How does a protein grip a surface where charged and oily side chains sit side by side? Covering a carboxylate costs it water, a loss that a positive charge or hydrogen bond must repay, while hydrocarbon calls for a snug nonpolar partner. A YolD-like family protein from Ectobacillus funiculus poses this problem to a nanobody. Every structure and binding effect here comes from a model's prediction, with nothing measured.

Target: MKEWRPTTFISEQMAMLDGLPLTQTKVNQPQMDDQALEQFDAMVDDALENNNLLYVDFWRNGYIAHVSGHVHYYDTQRNQLRIVDIKRKVRYINVKDIVHISMD

Starting nanobody: QVKLEESGGGLVQAGRSLRLSCAASEHIDRFYAMGWFRQAPGKERESVAVISTGDGSTSYADSVKGRFTISRDNAKKTLYLQMNSLKPEDTAVYYCAAKGRFRSEPSSWGQGTQVTVSS

Here is the predicted structure of the unmutated complex.
């Protein structure tokens, strides 16, 4: 029992609890069409300029996770968004992993 | 909405140099990459030079390596193409392009500037 896999389990639990329920099984990374990708890019531009709240779904380690927050910074070197969520936690999301963006 | 505007094209004798500029309406460090493309009459548009915004790495078409240099000035919101040792086969309309964060294809294009190299 002391040799169980608490770290692996905890990591998957945290990814699954990153703001939204996830699927019970692993999924392949969704393919996004060009129109959706163009809309996401425009929404990120608007959020960077106007400090809009974004709701972002992303694929990580076989699961879909959710984060909501304000885009503080776009890291061009890593192609990552730095999102500050409502609890003031910093989240780093790879743009290539993003599967959906919405605003509210 | 980013606007890209090329300038610096013209008629030039072979062996001479020309510098193209591409002015952007917004800060260029927001793009994933920027590049120069060209299209000669009756031919498909081809990539000439690309610069990554993050690490500044560059890539060149084999036909221009060692002769052309891509660079940028973030403070001036400007992308450059220094074209040395020009050849008649470099004659084309040259386009500036910017690649956004998500799509694989460039999302923004300039209107183009004509470069004509006479022998």
């Amino acid at each position: 029992m002391k040799e169980w896999r608490p770290t692996t389990f905890i990591s998957e639990q945290m990814a699954m609890l990153d703001g939204l329920p996830l699927t019970q099984t692993k999924v392949n990374q969704p393919q996004m069409d060009d129109q959706a990708l163009e809309q996401f890019d425009a929404m990120v531009d608007d959020a960077l300029e106007n400090n809009n709240l974004l709701y972002v779904d992303f694929w990580r380690n076989g699961y879909i996770a959710h984060v909501s927050g304000h885009v503080h910074y776009y890291d061009t070197q890593r192609n990552q968004l730095r999102i500050v969520d409502i609890k003031r936690k910093v989240r780093y999301i790879n743009v290539k992993d993003i599967v959906h963006i919405s605003m509210d | 909405q980013v606007k890209l505007e090329e300038s610096g094209g013209g008629l030039v004798q072979a062996g001479r140099s020309l510098r193209l500029s591409c002015a952007a309406s917004e800060h260029i460090d927001r793009f994933y990459a920027m590049g120069w493309f060209r299209q000669a009459p009756g031919k498909e548009r081809e990539s000439v030079a690309v610069i990554s915004t993050g690490d500044g790495s560059t890539s060149y078409a084999d036909s221009v390596k060692g002769r052309f240099t891509i660079s940028r000035d973030n403070a001036k919101k400007t992308l450059y193409l220094q074209m040395n040792s020009l050849k008649p086969e470099d004659t084309a309309v040259y386009y500036c392009a910017a690649k956004g964060r998500f799509r694989s294809e460039p999302s923004s294009w300039g209107q183009g500037t004509q470069v004509t190299v006479s022998s």

Numbering runs sequentially along each chain, without an antibody scheme. Each candidate makes swaps in the template, the best nanobody so far, and is compared with it.

Q: What follows from glycine 54 to leucine, phenylalanine 102 to leucine and arginine 103 to glycine?

A: The candidate is less likely to bind, by the model, and has no reliable pose. In the template's CDR3, Phe102 lies against target Leu37, Phe40, Val44, Val95 and Ile98, while Arg103 pairs with target Asp34 and Glu38. Shrinking both plausibly costs grip, though the CDR2 swap at 54 may contribute.

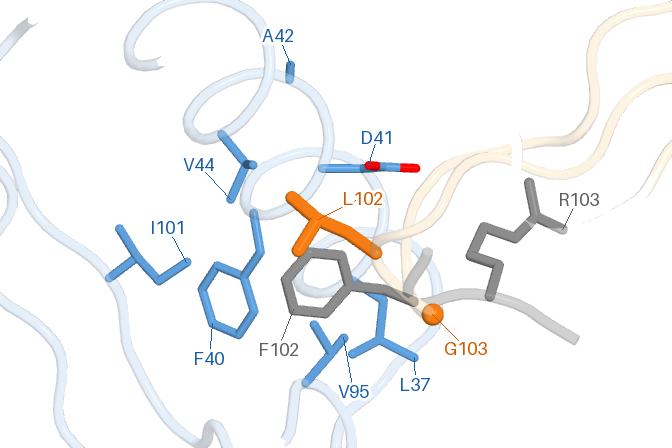
Phenylalanine 102 to leucine and arginine 103 to glycine, overlaid on the template pose near target Leu37, Phe40 and Asp41, with old side chains gray, new ones orange and target residues blue. These views use one predicted model apiece and draw its polar contacts as dashes; the discussion ignores those that don't recur across predictions.

Q: What does arginine 30 to glutamine do in CDR1?

A: It is predicted to be damaging, leaving the placement uncertain. Arg30 forms a salt bridge with target Asp45, which neutral glutamine cannot, so the charge probably matters.

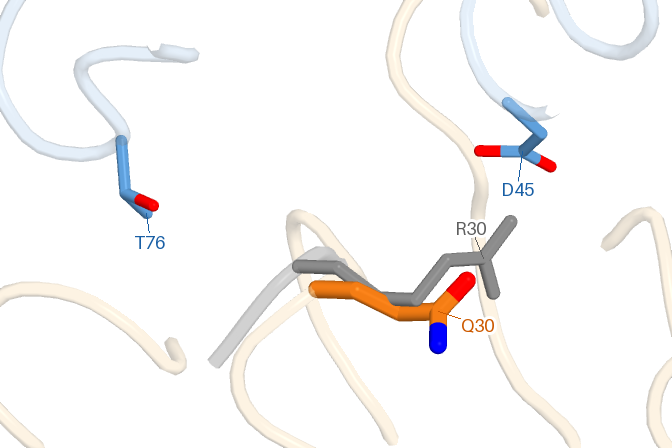
Arginine 30 to glutamine, near target Asp45 and Thr76.

Q: And arginine 101 to lysine, in CDR3?

A: This is predicted to be advantageous and becomes the template. Lys101 keeps the salt bridges to target Asp41 and Asp45 and still rests against target Val44 and Tyr74. It loses a hydrogen bond to the Asp41 backbone, so the contacts do not explain the gain.

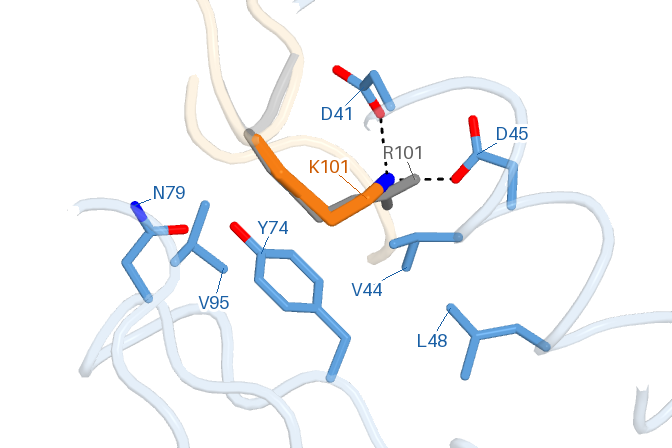
Arginine 101 to lysine, among target Asp41, Asp45 and Tyr74.

Q: How do threonine 53 to arginine and phenylalanine 102 to histidine fare?

A: They are predicted to destabilize the complex greatly, and no dependable pose emerges. Thr53 touches target Thr76 from CDR2. Polar histidine may suit the oily patch around Phe102 poorly, but either swap could be responsible.

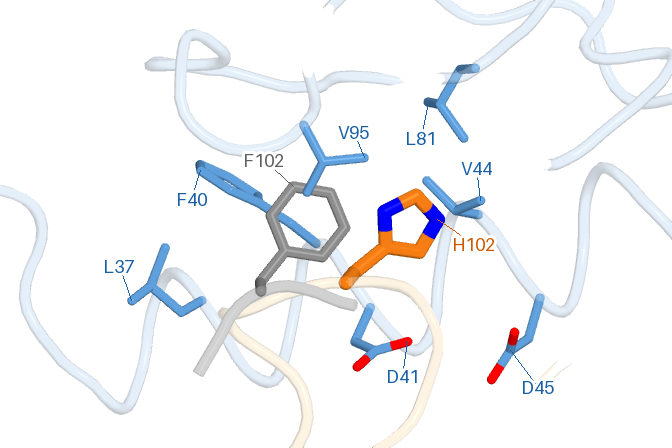
Phenylalanine 102 to histidine, overlaid on the template pose near target Leu37, Phe40 and Val95.

Q: What about arginine 30 to tyrosine, glycine 54 to tyrosine and phenylalanine 102 to tyrosine?

A: By the model, binding is far less likely, and the pose is unresolved. Possible causes include lost charge near target Asp45, added bulk near target Thr76 and a hydroxyl in the nonpolar patch.

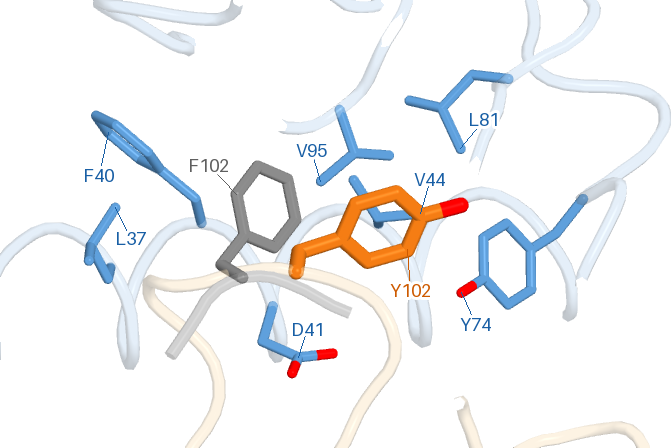
Phenylalanine 102 to tyrosine, overlaid on the template pose near target Phe40, Val44 and Val95.

Q: What comes of tyrosine 32 to phenylalanine with glycine 100 to isoleucine?

A: The pair is predicted to be severely damaging, with no trustworthy placement. Tyr32 in CDR1 rests on target Asn79, and Gly100 in CDR3 grazes target Asp41. Both swaps offer only hydrocarbon to polar neighbours, a possible mismatch.

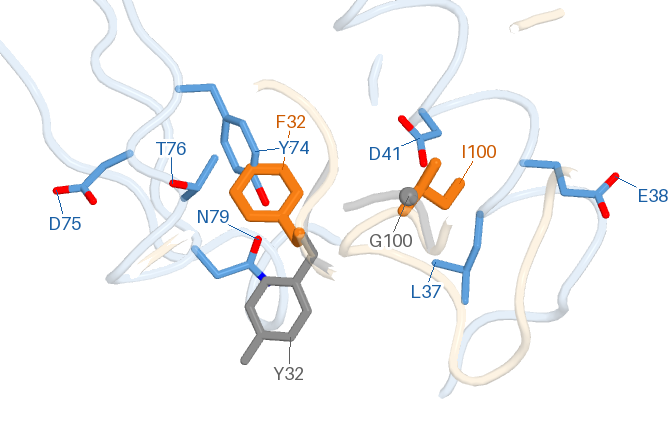
Tyrosine 32 to phenylalanine and glycine 100 to isoleucine, overlaid on the template pose near target Asp41 and Asn79.

Q: How does histidine 27 to arginine with tyrosine 32 to histidine compare?

A: It is predicted to stabilize the complex, and both swaps are kept. His32 retains the contact with target Asn79 and adds a hydrogen bond to target Tyr74. Neither residue at 27 makes steady contact, so that bond is a plausible but unisolated cause.

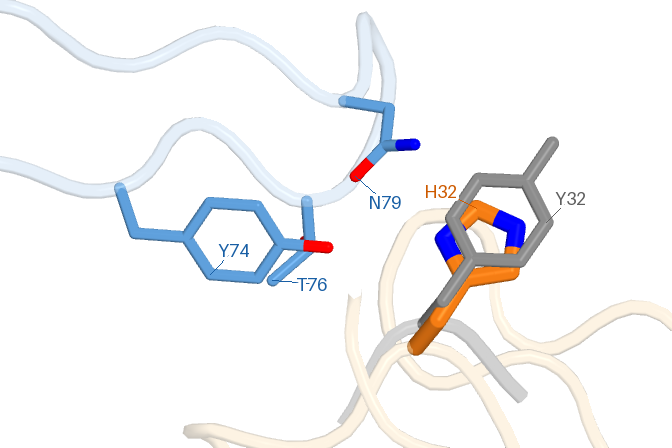
Tyrosine 32 to histidine, beside target Tyr74, Thr76 and Asn79.

Q: What happens with aspartate 29 to glutamate, phenylalanine 102 to tryptophan and arginine 103 to tyrosine?

A: This candidate is less likely to bind, by the model, and its pose is doubtful. Asp29 only brushes target Thr76. Likelier explanations are that tryptophan crowds the oily patch or that tyrosine cannot replace the salt bridges to target Asp34 and Glu38.

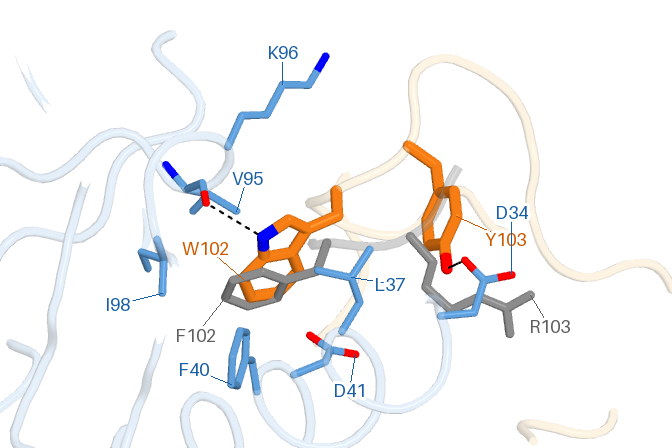
Phenylalanine 102 to tryptophan and arginine 103 to tyrosine, near target Asp34, Leu37 and Phe40.

Q: Next, histidine 32 to tyrosine, glycine 54 to histidine and glycine 100 to glutamate?

A: Heavy damage is predicted, without a settled pose. The swaps remove the histidine bonded to target Tyr74, add bulk near target Thr76 and put negative charge beside target Asp41, where repulsion seems likely.

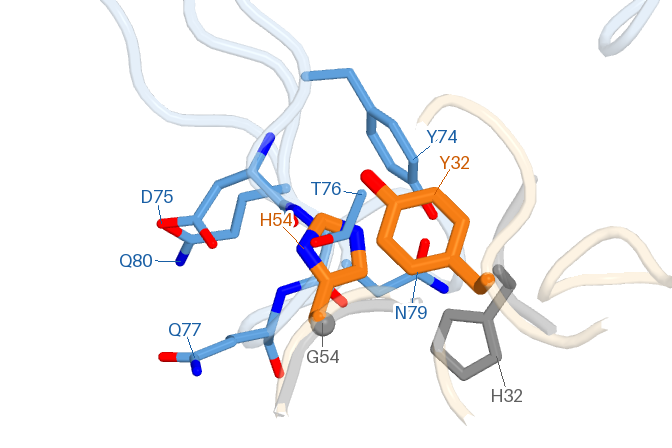
Histidine 32 to tyrosine and glycine 54 to histidine, overlaid on the template pose near target Tyr74, Thr76 and Asn79.

Q: What is the effect of arginine 27 to histidine with lysine 101 to leucine?

A: The complex is predicted to be destabilized. Leu101 still touches target Tyr74 but cannot form salt bridges with Asp41 and Asp45, and the nanobody's Arg103 loses its bridge to target Glu38. Position 27 still makes no steady contact, so the lost charge at 101 is the likelier cause.

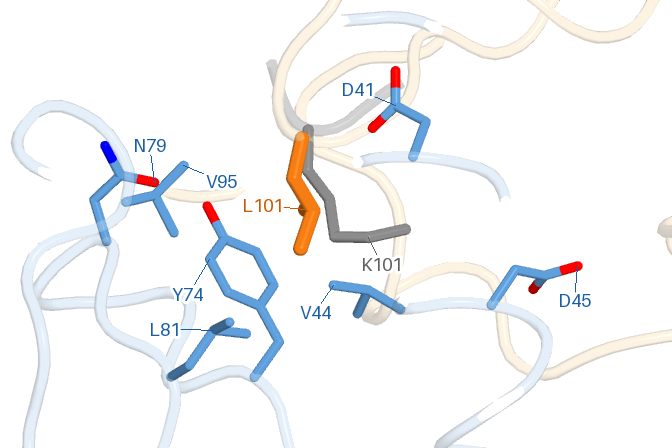
Lysine 101 to leucine, among target Asp41, Asp45 and Tyr74.

Q: How about glycine 54 to asparagine with phenylalanine 102 to leucine?

A: The model makes binding much less likely and cannot place the nanobody reliably. Branched leucine may fit the oily patch poorly, or the loop may need glycine at 54. Both leucine candidates also change 54, so these explanations remain entangled.

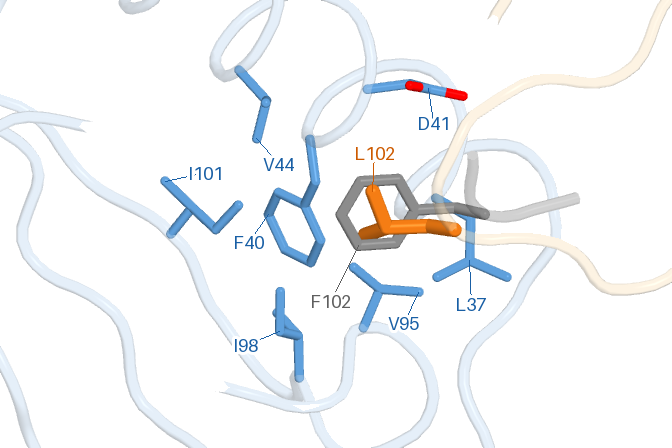
Phenylalanine 102 to leucine, near target Leu37, Phe40 and Ile98.

Q: What do arginine 30 to lysine, glycine 100 to histidine and arginine 103 to asparagine do?

A: They are predicted to be strongly damaging, and the pose is unreliable. Lysine preserves the charge near target Asp45, but histidine may crowd target Asp41, and asparagine gives up the ionic pairing with target Asp34 and Glu38.

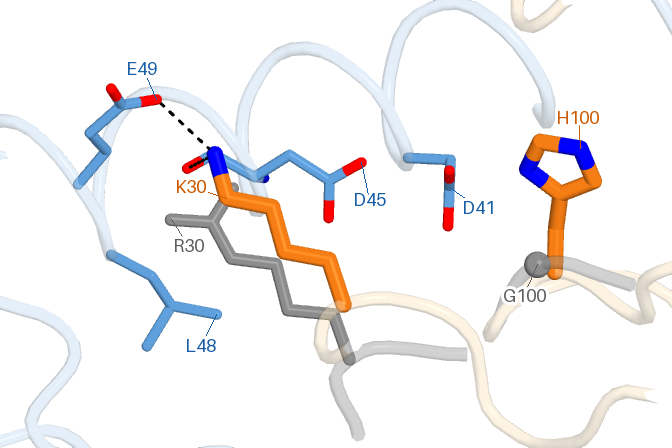
Arginine 30 to lysine and glycine 100 to histidine, near target Asp41, Asp45 and Glu49.

Q: What does threonine 53 to tyrosine do alone?

A: It is predicted to be tolerated, with about no change, and the template stays. Thr53 now only skims target Thr76, whereas Tyr53 reaches target Tyr74, which the nanobody's His32 also leans against. Extra contact need not improve predicted binding.

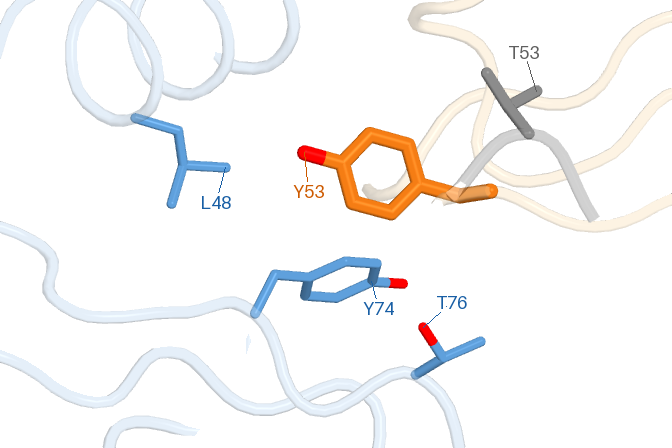
Threonine 53 to tyrosine, with the template overlaid on the new pose near target Leu48, Tyr74 and Thr76.

Q: And threonine 53 to tyrosine with glycine 100 to serine and phenylalanine 102 to methionine?

A: This is predicted to stabilize the complex greatly, and all three swaps are kept. Tyr53 again meets target Tyr74, and little Ser100 hydrogen-bonds to target Asp41. Flexible Met102 covers the oily patch, apart from Val44, and adds a backbone hydrogen bond to Asp41.

Elsewhere in the nanobody, Arg30 pairs with target Asp46, His32 bonds to target Asn79, and Lys101 trades its Asp41 salt bridge for contact with target Leu48. Since Tyr53 alone is neutral, the gain probably needs one or both CDR3 swaps.

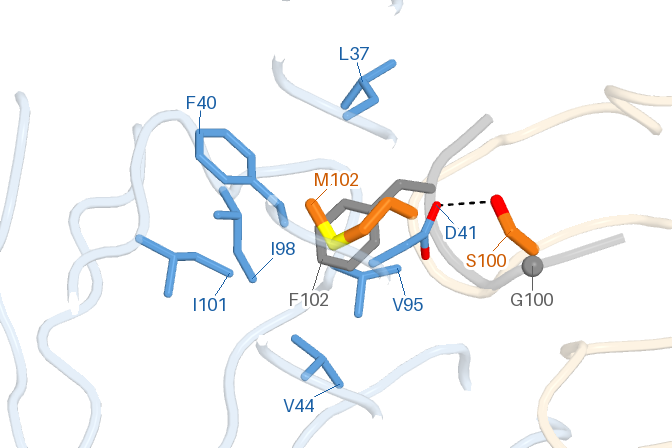
Phenylalanine 102 to methionine and glycine 100 to serine, near target Leu37, Phe40, Asp41 and Ile98.

Q: What follows from histidine 32 to tyrosine, lysine 101 to arginine and methionine 102 to phenylalanine?

A: The candidate is far less likely to bind, by the model, and lacks a credible pose. These starting residues displace His32's bonds to target Tyr74 and Asn79, along with the fit of Lys101 and Met102 around target Asp41. They may suit the altered interface poorly, though none is isolated.

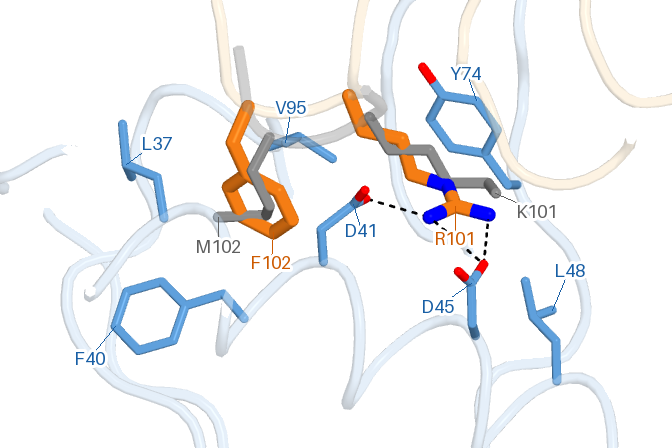
Lysine 101 to arginine and methionine 102 to phenylalanine, near target Phe40, Asp41 and Asp45.

Q: What about lysine 99 to alanine, in CDR3?

A: The swap is predicted to be damaging. Lys99 hardly reaches target Asn79 and alanine makes no steady contact, yet Ser100 loses its hydrogen bond to target Asp41. Lys99 may therefore help position the loop.

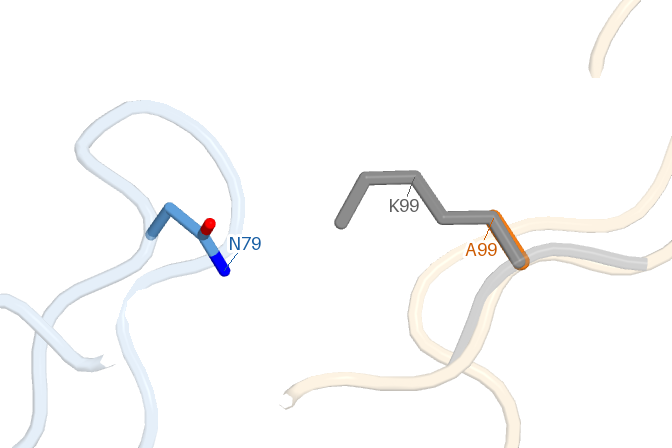
Lysine 99 to alanine, beside target Asn79.

Q: How do arginine 30 to glutamine, serine 52 to lysine and arginine 103 to serine fare?

A: Severe destabilization is predicted. Gln30 hydrogen-bonds to the backbone of target Asp45 but forfeits the Asp46 salt bridge, and Ser103 lets go of target Asp34 and Leu37. Lys52 gains contact with target Thr76, while His32 and Ser100 lose their bonds to target Asn79 and Asp41. The missing charge pairs probably contribute.

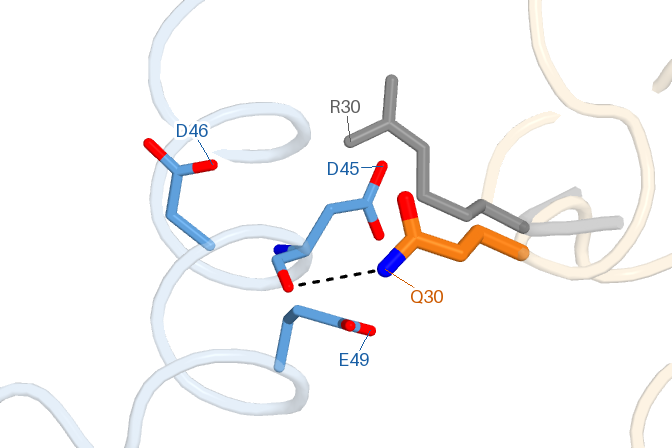
Arginine 30 to glutamine, near target Asp45, Asp46 and Glu49.

Q: What does tyrosine 53 to arginine do?

A: It is predicted to be highly damaging. Arg53 still touches target Tyr74 and gains a salt bridge to target Asp45. However, His32 loses its bond to target Asn79, Ser100 its bond to target Asp41, and Lys101 its contact with target Leu48. The new charge pair seems to come at its neighbours' expense.

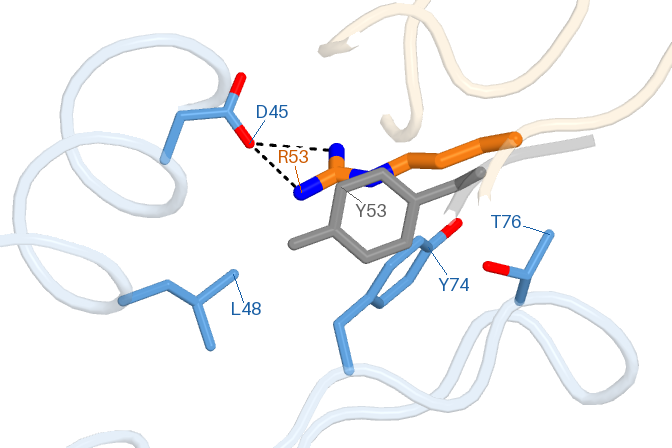
Tyrosine 53 to arginine, near target Asp45, Leu48 and Tyr74.

The best design overall carries Arg27, His32, Tyr53, Ser100, Lys101 and Met102. It has a confidently modelled interface and is predicted to be far more likely to bind than the start.

Final nanobody: QVKLEESGGGLVQAGRSLRLSCAASERIDRFHAMGWFRQAPGKERESVAVISYGDGSTSYADSVKGRFTISRDNAKKTLYLQMNSLKPEDTAVYYCAAKSKMRSEPSSWGQGTQVTVSS

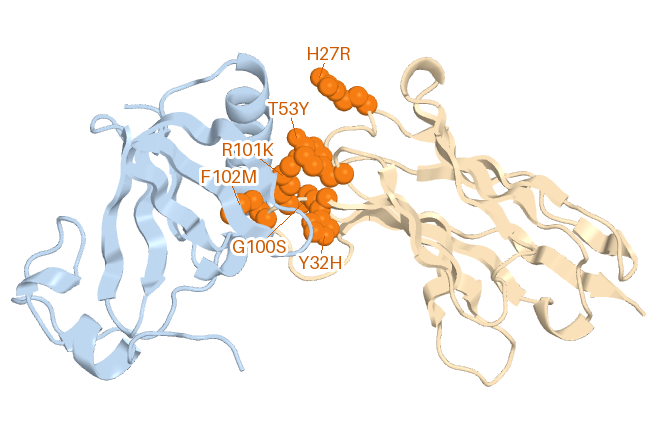
The final complex, with the target pale blue, the nanobody pale orange and side chains that differ from the start as orange spheres.

For this target, the predictions favor a nonpolar anchor flanked by positive charges. Flexible Met102 lies against target Leu37, Phe40, Val95 and Ile98. Arg103, Lys101 and Arg30 pair with target Asp34, Asp45 and Asp46 respectively, and Arg27 reaches target Glu49 in the final model. Compact polar side chains supply hydrogen bonds, Ser100 to target Asp41 and His32 to target Tyr74 and Asn79. Tyr53 rests on that same tyrosine, and Lys99 appears to support the loop.

The predictions argue against removing the charge at 30 or 99, or placing arginine at 53. With less certainty, because the swaps came in groups, they also disfavor neutral residues at 101 or 103, bulky or acidic ones at 100, replacing Gly54, and leucine, histidine, tyrosine or tryptophan at 102.